# Fitting a helical minibinder to a charged surface

Arginine and lysine pose a double problem for a binder: their tips are charged and favor water or an acidic partner, while their stems are hydrocarbon. The site considered here, on the bacterial RQC P-site tRNA stabilizing factor, is rich in both residues, with nonpolar and acidic side chains scattered among them.

Target sequence: MRLDYFLKLSRLVKRRPLAKEMCDKQLVQVNDQAAKAGKELRVGDIVALKFRHRRLKVRVEQLPERTIAKEAVAALYTVLEDIQEHEDDLTW

Starting 90-residue minibinder: GLKKLENLDEDALDAVAKKDKKKALKLYEEFEKEIENNIEEVLVDGYYNYKEEFGDDDKSDEEIVNFTLKEVKQMREELEEILEELFEEQ

This is the structural model for those sequences.
Amino acid sequence: MRLDYFLKLSRLVKRRPLAKEMCDKQLVQVNDQAAKAGKELRVGDIVALKFRHRRLKVRVEQLPERTIAKEAVAALYTVLEDIQEHEDDLTW
Amino acid sequence: GLKKLENLDEDALDAVAKKDKKKALKLYEEFEKEIENNIEEVLVDGYYNYKEEFGDDDKSDEEIVNFTLKEVKQMREELEEILEELFEEQ
């Protein structure tokens, strides 16, 4: 599954082109490496997201082939870190 | 505006996952109507959303608005593809 599609499917990013823009700006890592939007994910991969005021790190638990119900979204990943940050302190 | 499009998109995805064809089509129709009737508001929302998330990027105002147009186009195309999935026979 492409990284950008997973981010949309999991509702971690609300719009797929926004996920791609974040990847182009090196704000998304897979297994501690900056990743392109088309990166193929595997179960167990660690995805890190750098939002303006938030750092989020998840482990991929499921990669379904089709869209899923809202109630099933939480099963797609395990949250490892979810940290609020000031804009001036945004570093990896 | 853009928030309404995001909510309609999310609800349509949920309806497709639940195999609710009637609701998914209704939500898609509302999505298209929002674009048709409110595109200027959507573009303004997208501009400020981009600036809020990425700050002082090197994109011009015009480039940010064009990015929002690309987002809306892609959301519509992806929603159409997901609806086709719902009508696919197995």

All structures and outcomes below are computed predictions, plausible but untested by experiment. Each variant is made from the running best, initially the starting design, and compared with it.

## The surface around target Arg15

Problem: Binder Asn49, in helix 2, hydrogen-bonds to target Arg15. What does N49F do?

Solution: The mutation is predicted to improve binding and joins the running best. Phe49 gives up the hydrogen bond and rests against target Leu18, while elsewhere binder Glu78 gains a salt bridge to target Lys8. Covering a leucine with a nonpolar ring is probably worth more than a hydrogen bond that water can replace.

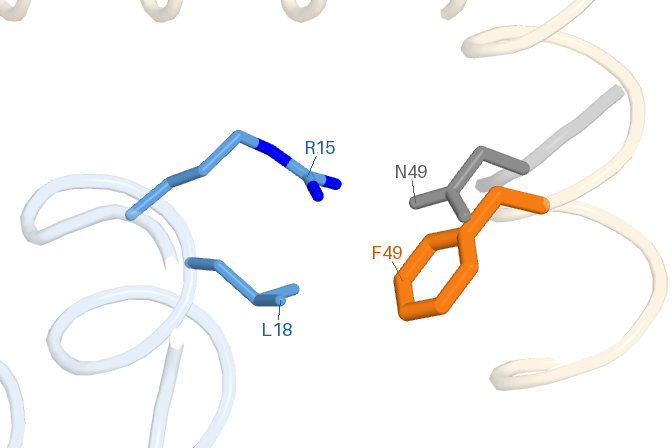
N49F beside target Arg15 and Leu18, with the old side chain in gray, the new one in orange and target residues in blue. Only one of the repeated predictions is pictured each time, with dashes for its possible hydrogen bonds; some don't hold up in repeat predictions, and the text doesn't count them.

Problem: Binder Glu71, in helix 3, lies against target Arg15 and Pro17 and forms a salt bridge with the arginine. How does E71L fare?

Solution: Predicted binding is far weaker, so Glu71 stays. Leucine touches the same target residues but cannot pair with a charge, which suggests that the salt bridge is the valuable part.

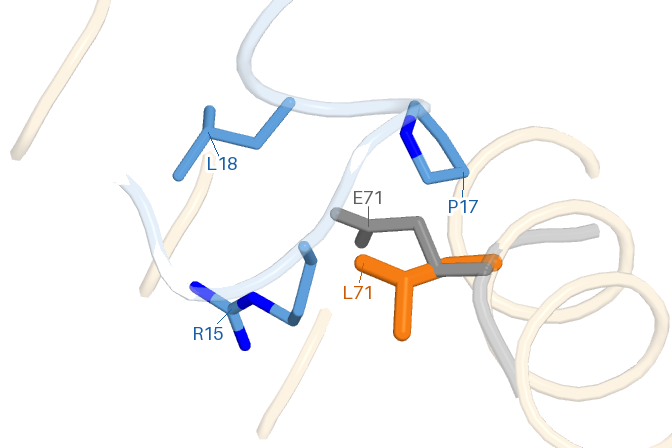
E71L with target Arg15, Pro17 and Leu18.

Problem: Binder Phe49 covers target Leu18. What follows from F49K?

Solution: This is a predicted loss, and Phe49 is retained. Lysine leaves the leucine and only grazes target Arg15. The likely cost is lost nonpolar contact, perhaps compounded by bringing positive charges together.

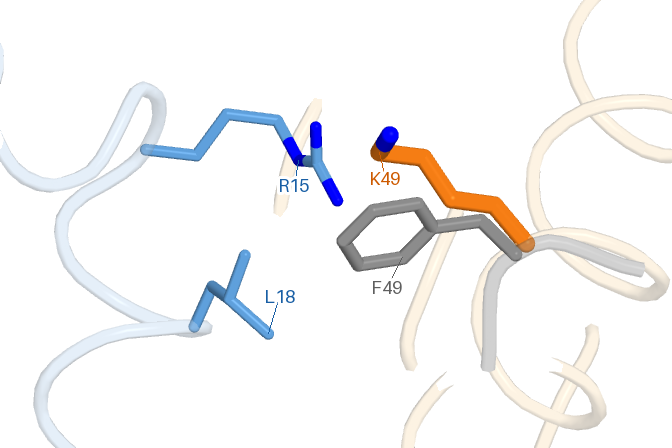
F49K near target Arg15 and Leu18.

## The target loops facing the binder's helices

Problem: Binder Glu52 hydrogen-bonds to target His53 and, through its backbone, to target Arg52. What is the effect of E52Y?

Solution: Predicted binding is about the same, and the mutation is set aside. Tyrosine keeps the backbone bond, which needs no particular side chain, but loses the bond to His53. Binder Tyr50 also shifts from target Glu21 to Arg15 and Leu18, so small gains and losses may cancel.

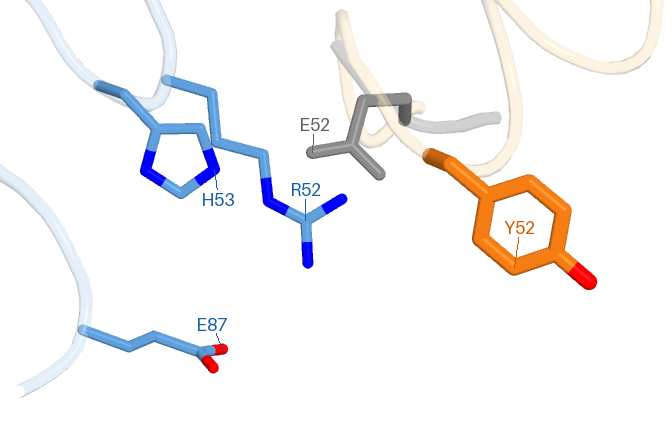
E52Y with target Arg52, His53 and Glu87.

Problem: Binder Glu10, in helix 1, touches target Arg11 and forms a salt bridge with target Lys14. What happens with E10Y?

Solution: The result is a predicted gain, and Tyr10 is carried forward. It lies along target Lys8, Arg11 and Lys14 and hydrogen-bonds to the Lys8 backbone. Contact with their hydrocarbon stems plausibly outweighs the lost salt bridges, which include those from binder Asp11 to target Lys70 and binder Glu78 to target Lys8.

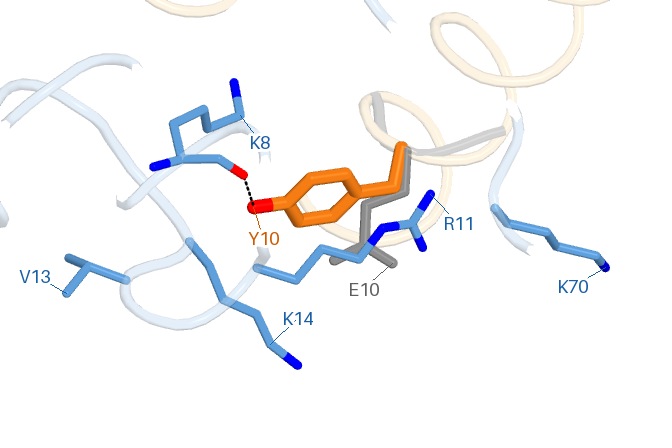
E10Y among target Lys8, Arg11, Val13, Lys14 and Lys70.

Problem: Binder Glu53 meets target Phe51 and Arg52, hydrogen-bonding to the latter's backbone. How does E53Q compare?

Solution: Predicted binding hardly changes, so Glu53 remains. Glutamine makes less surface contact but preserves the hydrogen bond, which apparently does not require a charge.

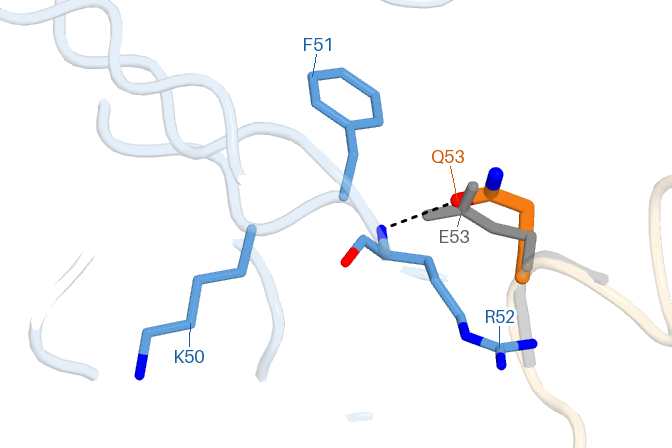
E53Q beside target Lys50, Phe51 and Arg52.

Problem: Binder Glu89, at the end of helix 3, forms a salt bridge with target Arg66. What does E89Q do?

Solution: There is no clear predicted gain or loss, and the running best stands. Glutamine merely brushes the arginine. An ion pair so near the binder's terminus may be too mobile or exposed to contribute much.

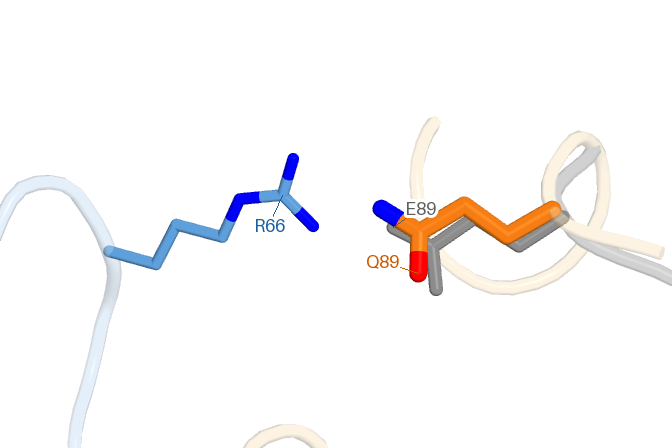
E89Q with target Arg66.

Problem: In the running best, binder Glu52 hydrogen-bonds to target His53. What comes of E52S?

Solution: The variant is predicted to leave binding essentially unchanged and is not adopted. The short serine loses that bond and scarcely reaches target Arg52, again suggesting that the histidine contact is dispensable.

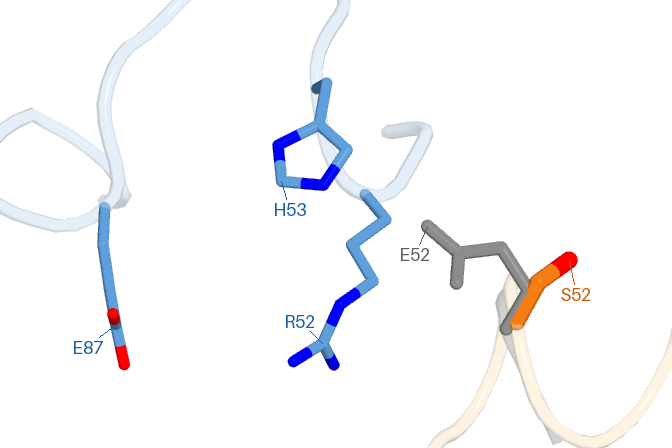
E52S near target Arg52, His53 and Glu87.

Problem: Binder Ala12 has no steady target contact, binder Glu52 bonds to target His53, and binder Gln74 touches target Pro17. How do A12V, E52Y and Q74N fare together?

Solution: They are predicted to boost binding, and all three enter the running best. Val12 still lacks a consistent partner, the Tyr52 backbone hydrogen-bonds to target Arg52, and Asn74 stays against the proline. Binder Tyr50 again moves from target Glu21 to Arg15 and Leu18. That shift brought no clear benefit with E52Y alone, so the contacts do not explain this result, and no single mutation can take credit.

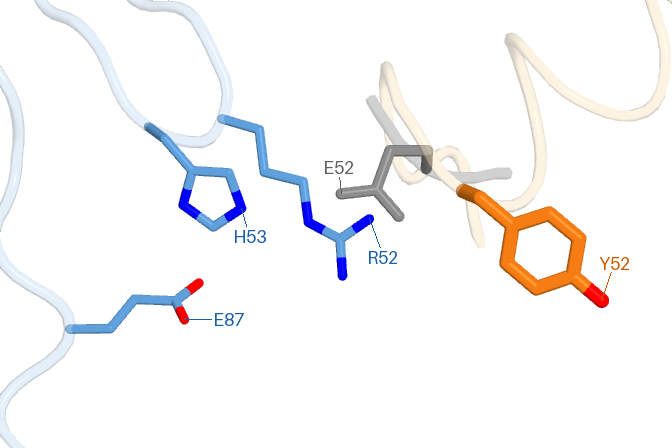
E52Y, from the combined variant, with target Arg52, His53 and Glu87.

## The target stretch from Lys8 to Glu21

Problem: Binder Glu71 still pairs with target Arg15 and touches target Pro17. What is the effect of E71H?

Solution: A large predicted loss leaves the running best unchanged. Histidine reaches both residues but, being mostly neutral, is a poor substitute in a salt bridge. Binder Glu6 and Tyr50 also lose contacts with Arg15, so the glutamate may help hold that arginine in place for its other partners.

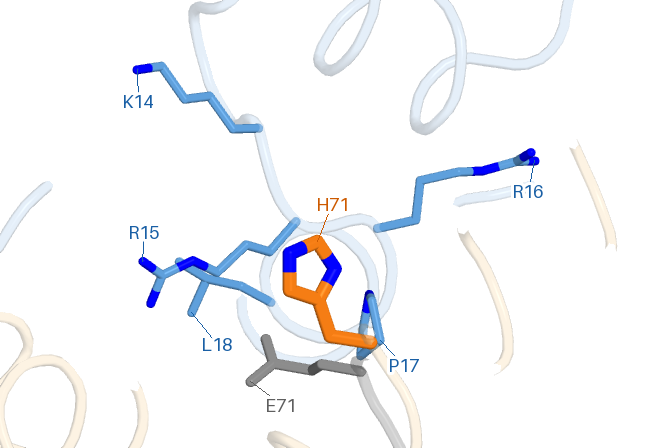
E71H with target Lys14, Arg15, Arg16, Pro17 and Leu18.

Problem: Binder Tyr10 lies along target Lys8, Arg11 and Lys14 and bonds to the Lys8 backbone. What happens with Y10L?

Solution: Predicted binding holds roughly steady, and Tyr10 is kept. Leucine touches the same residues without the hydrogen bond. The advantage of tyrosine over glutamate therefore seems to come mainly from nonpolar contact.

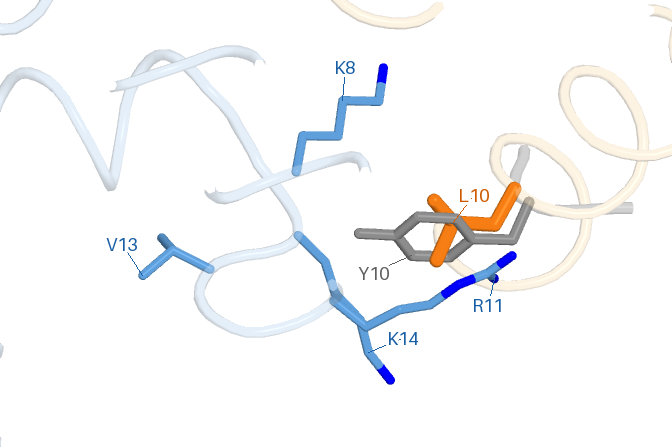
Y10L among target Lys8, Arg11, Val13 and Lys14.

Problem: Binder Tyr50 hydrogen-bonds to target Arg15 and leans on target Leu18. How does Y50E compare?

Solution: Little change in binding is predicted, so Tyr50 stays. Glutamate loses both contacts and sits near the like charge of target Glu21, which binder Phe67 now touches. The contacts do not readily explain this tolerance.

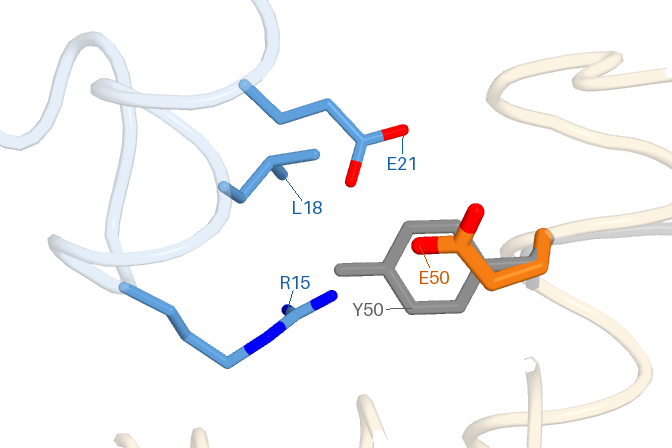
Y50E beside target Arg15, Leu18 and Glu21.

Problem: Binder Tyr10 contacts target Lys8, Arg11 and Lys14, binder Phe49 covers target Leu18, and binder Ile82 meets target Arg66 and Thr67. What do Y10E, F49E and I82E do together?

Solution: The combination is predicted to impair binding and is dropped. Glu10 forms salt bridges with target Arg11 and Lys14, Glu49 pairs with target Arg15, and Glu82 retains only the threonine contact. The new ion pairs probably fail to repay the lost nonpolar contact and the cost of stripping water from the charges, though each mutation's share is unknown.

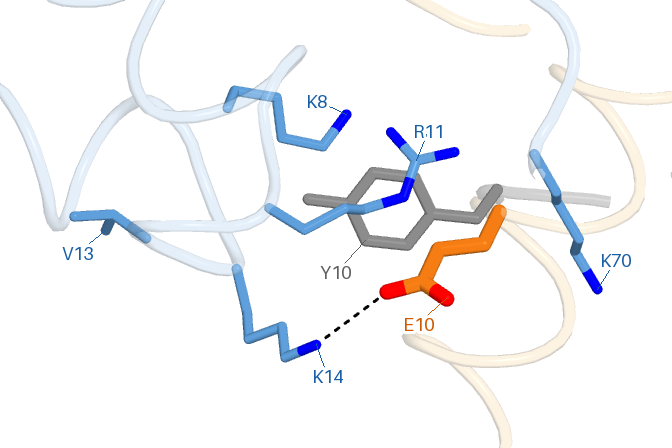
Y10E with target Lys8, Arg11, Val13, Lys14 and Lys70.

Problem: Binder Glu71 reaches across target Pro17 and Arg15, pairing with the latter's charge. What follows from E71M, which supplies another unbranched side chain?

Solution: The mutation is predicted to diminish binding sharply and is not kept. Methionine touches both residues without a salt bridge, and binder Tyr50 loses its hold on target Arg15 and Leu18. Similar reach appears unable to replace the negative charge.

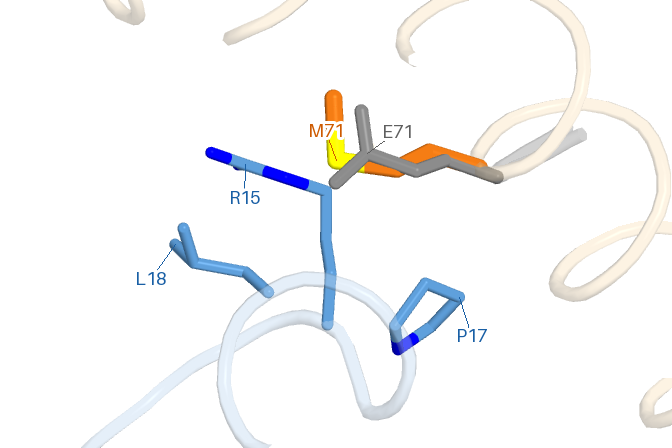
E71M near target Arg15, Pro17 and Leu18.

## Across binder helices 1 and 3

Problem: Binder Leu2 touches target Arg15, while binder Glu71 and Glu78 form salt bridges with target Arg15 and Arg16, respectively. How does a variant with L2I, E71Q and E78L fare?

Solution: Predicted binding is much weaker, and the running best stands. Ile2 keeps its contact, Gln71 moves to target Leu18, and Leu78 rests on target Arg16 and Pro17. Neither salt bridge survives. Losing the charge at binder position 71 is a likely cause, given the single mutations there, but the other changes may contribute.

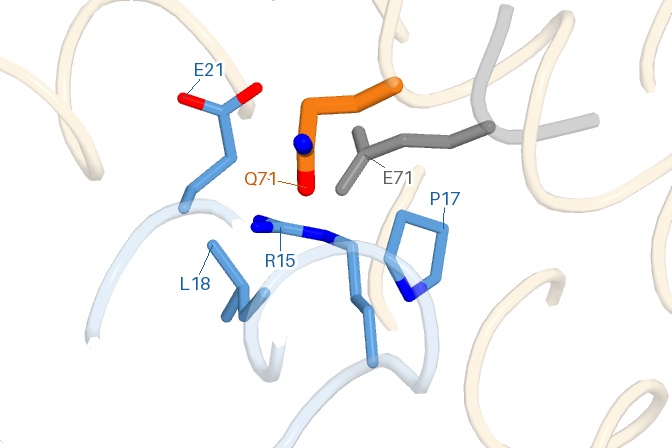
E71Q with target Arg15, Pro17, Leu18 and Glu21.

Problem: Binder Ala17 nestles against target Thr67, Ile68 and Ala69, binder Glu71 pairs with target Arg15, and binder Asn74 touches target Pro17. What comes of A17I, E71L and N74L?

Solution: The predicted loss is large, and none of the mutations is adopted. The model cannot place this binder reliably, so its contacts are unknown. E71L was very costly alone and may be sufficient explanation. Isoleucine could also crowd the alanine's site, but that remains conjecture.

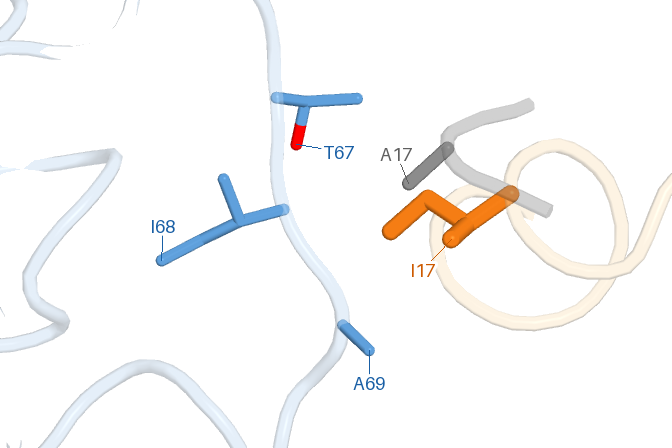
A17I beside target Thr67, Ile68 and Ala69.

## The whole interface

The overall best design carries E10Y, A12V, N49F, E52Y and Q74N. Its interface is modelled with confidence, and its predicted binding is far stronger than that of the starting design.

Final sequence: GLKKLENLDYDVLDAVAKKDKKKALKLYEEFEKEIENNIEEVLVDGYYFYKYEFGDDDKSDEEIVNFTLKEVKNMREELEEILEELFEEQ

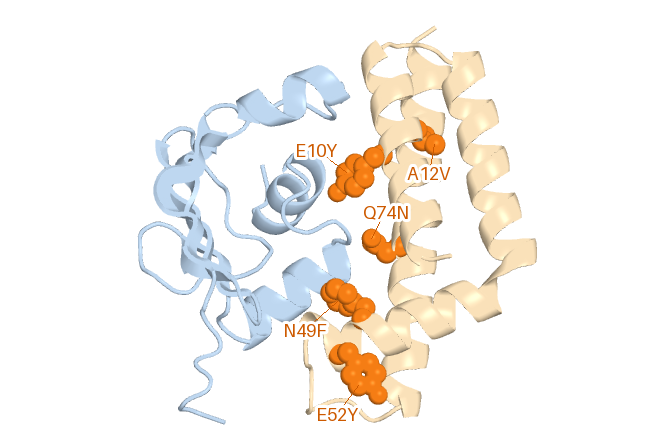
The final complex, with the target in pale blue, the binder in pale orange and side chains that differ from the start as orange spheres.

The predictions favor a binder that combines a well-placed charge with nonpolar contact. They most strongly favor glutamate at binder position 71, paired with target Arg15. Binder position 49 does best with a nonpolar side chain, here phenylalanine, over target Leu18. At binder position 10, either tyrosine or leucine suits the stems of target Lys8, Arg11 and Lys14.

Binder positions 50, 52, 53 and 89 tolerate the single mutations tried, while the benefit of Val12, Tyr52 and Asn74 is supported only as a set. The predictions argue against removing the charge of binder Glu71, placing lysine at position 49, or trading nonpolar contacts for glutamates simply because the target surface is basic.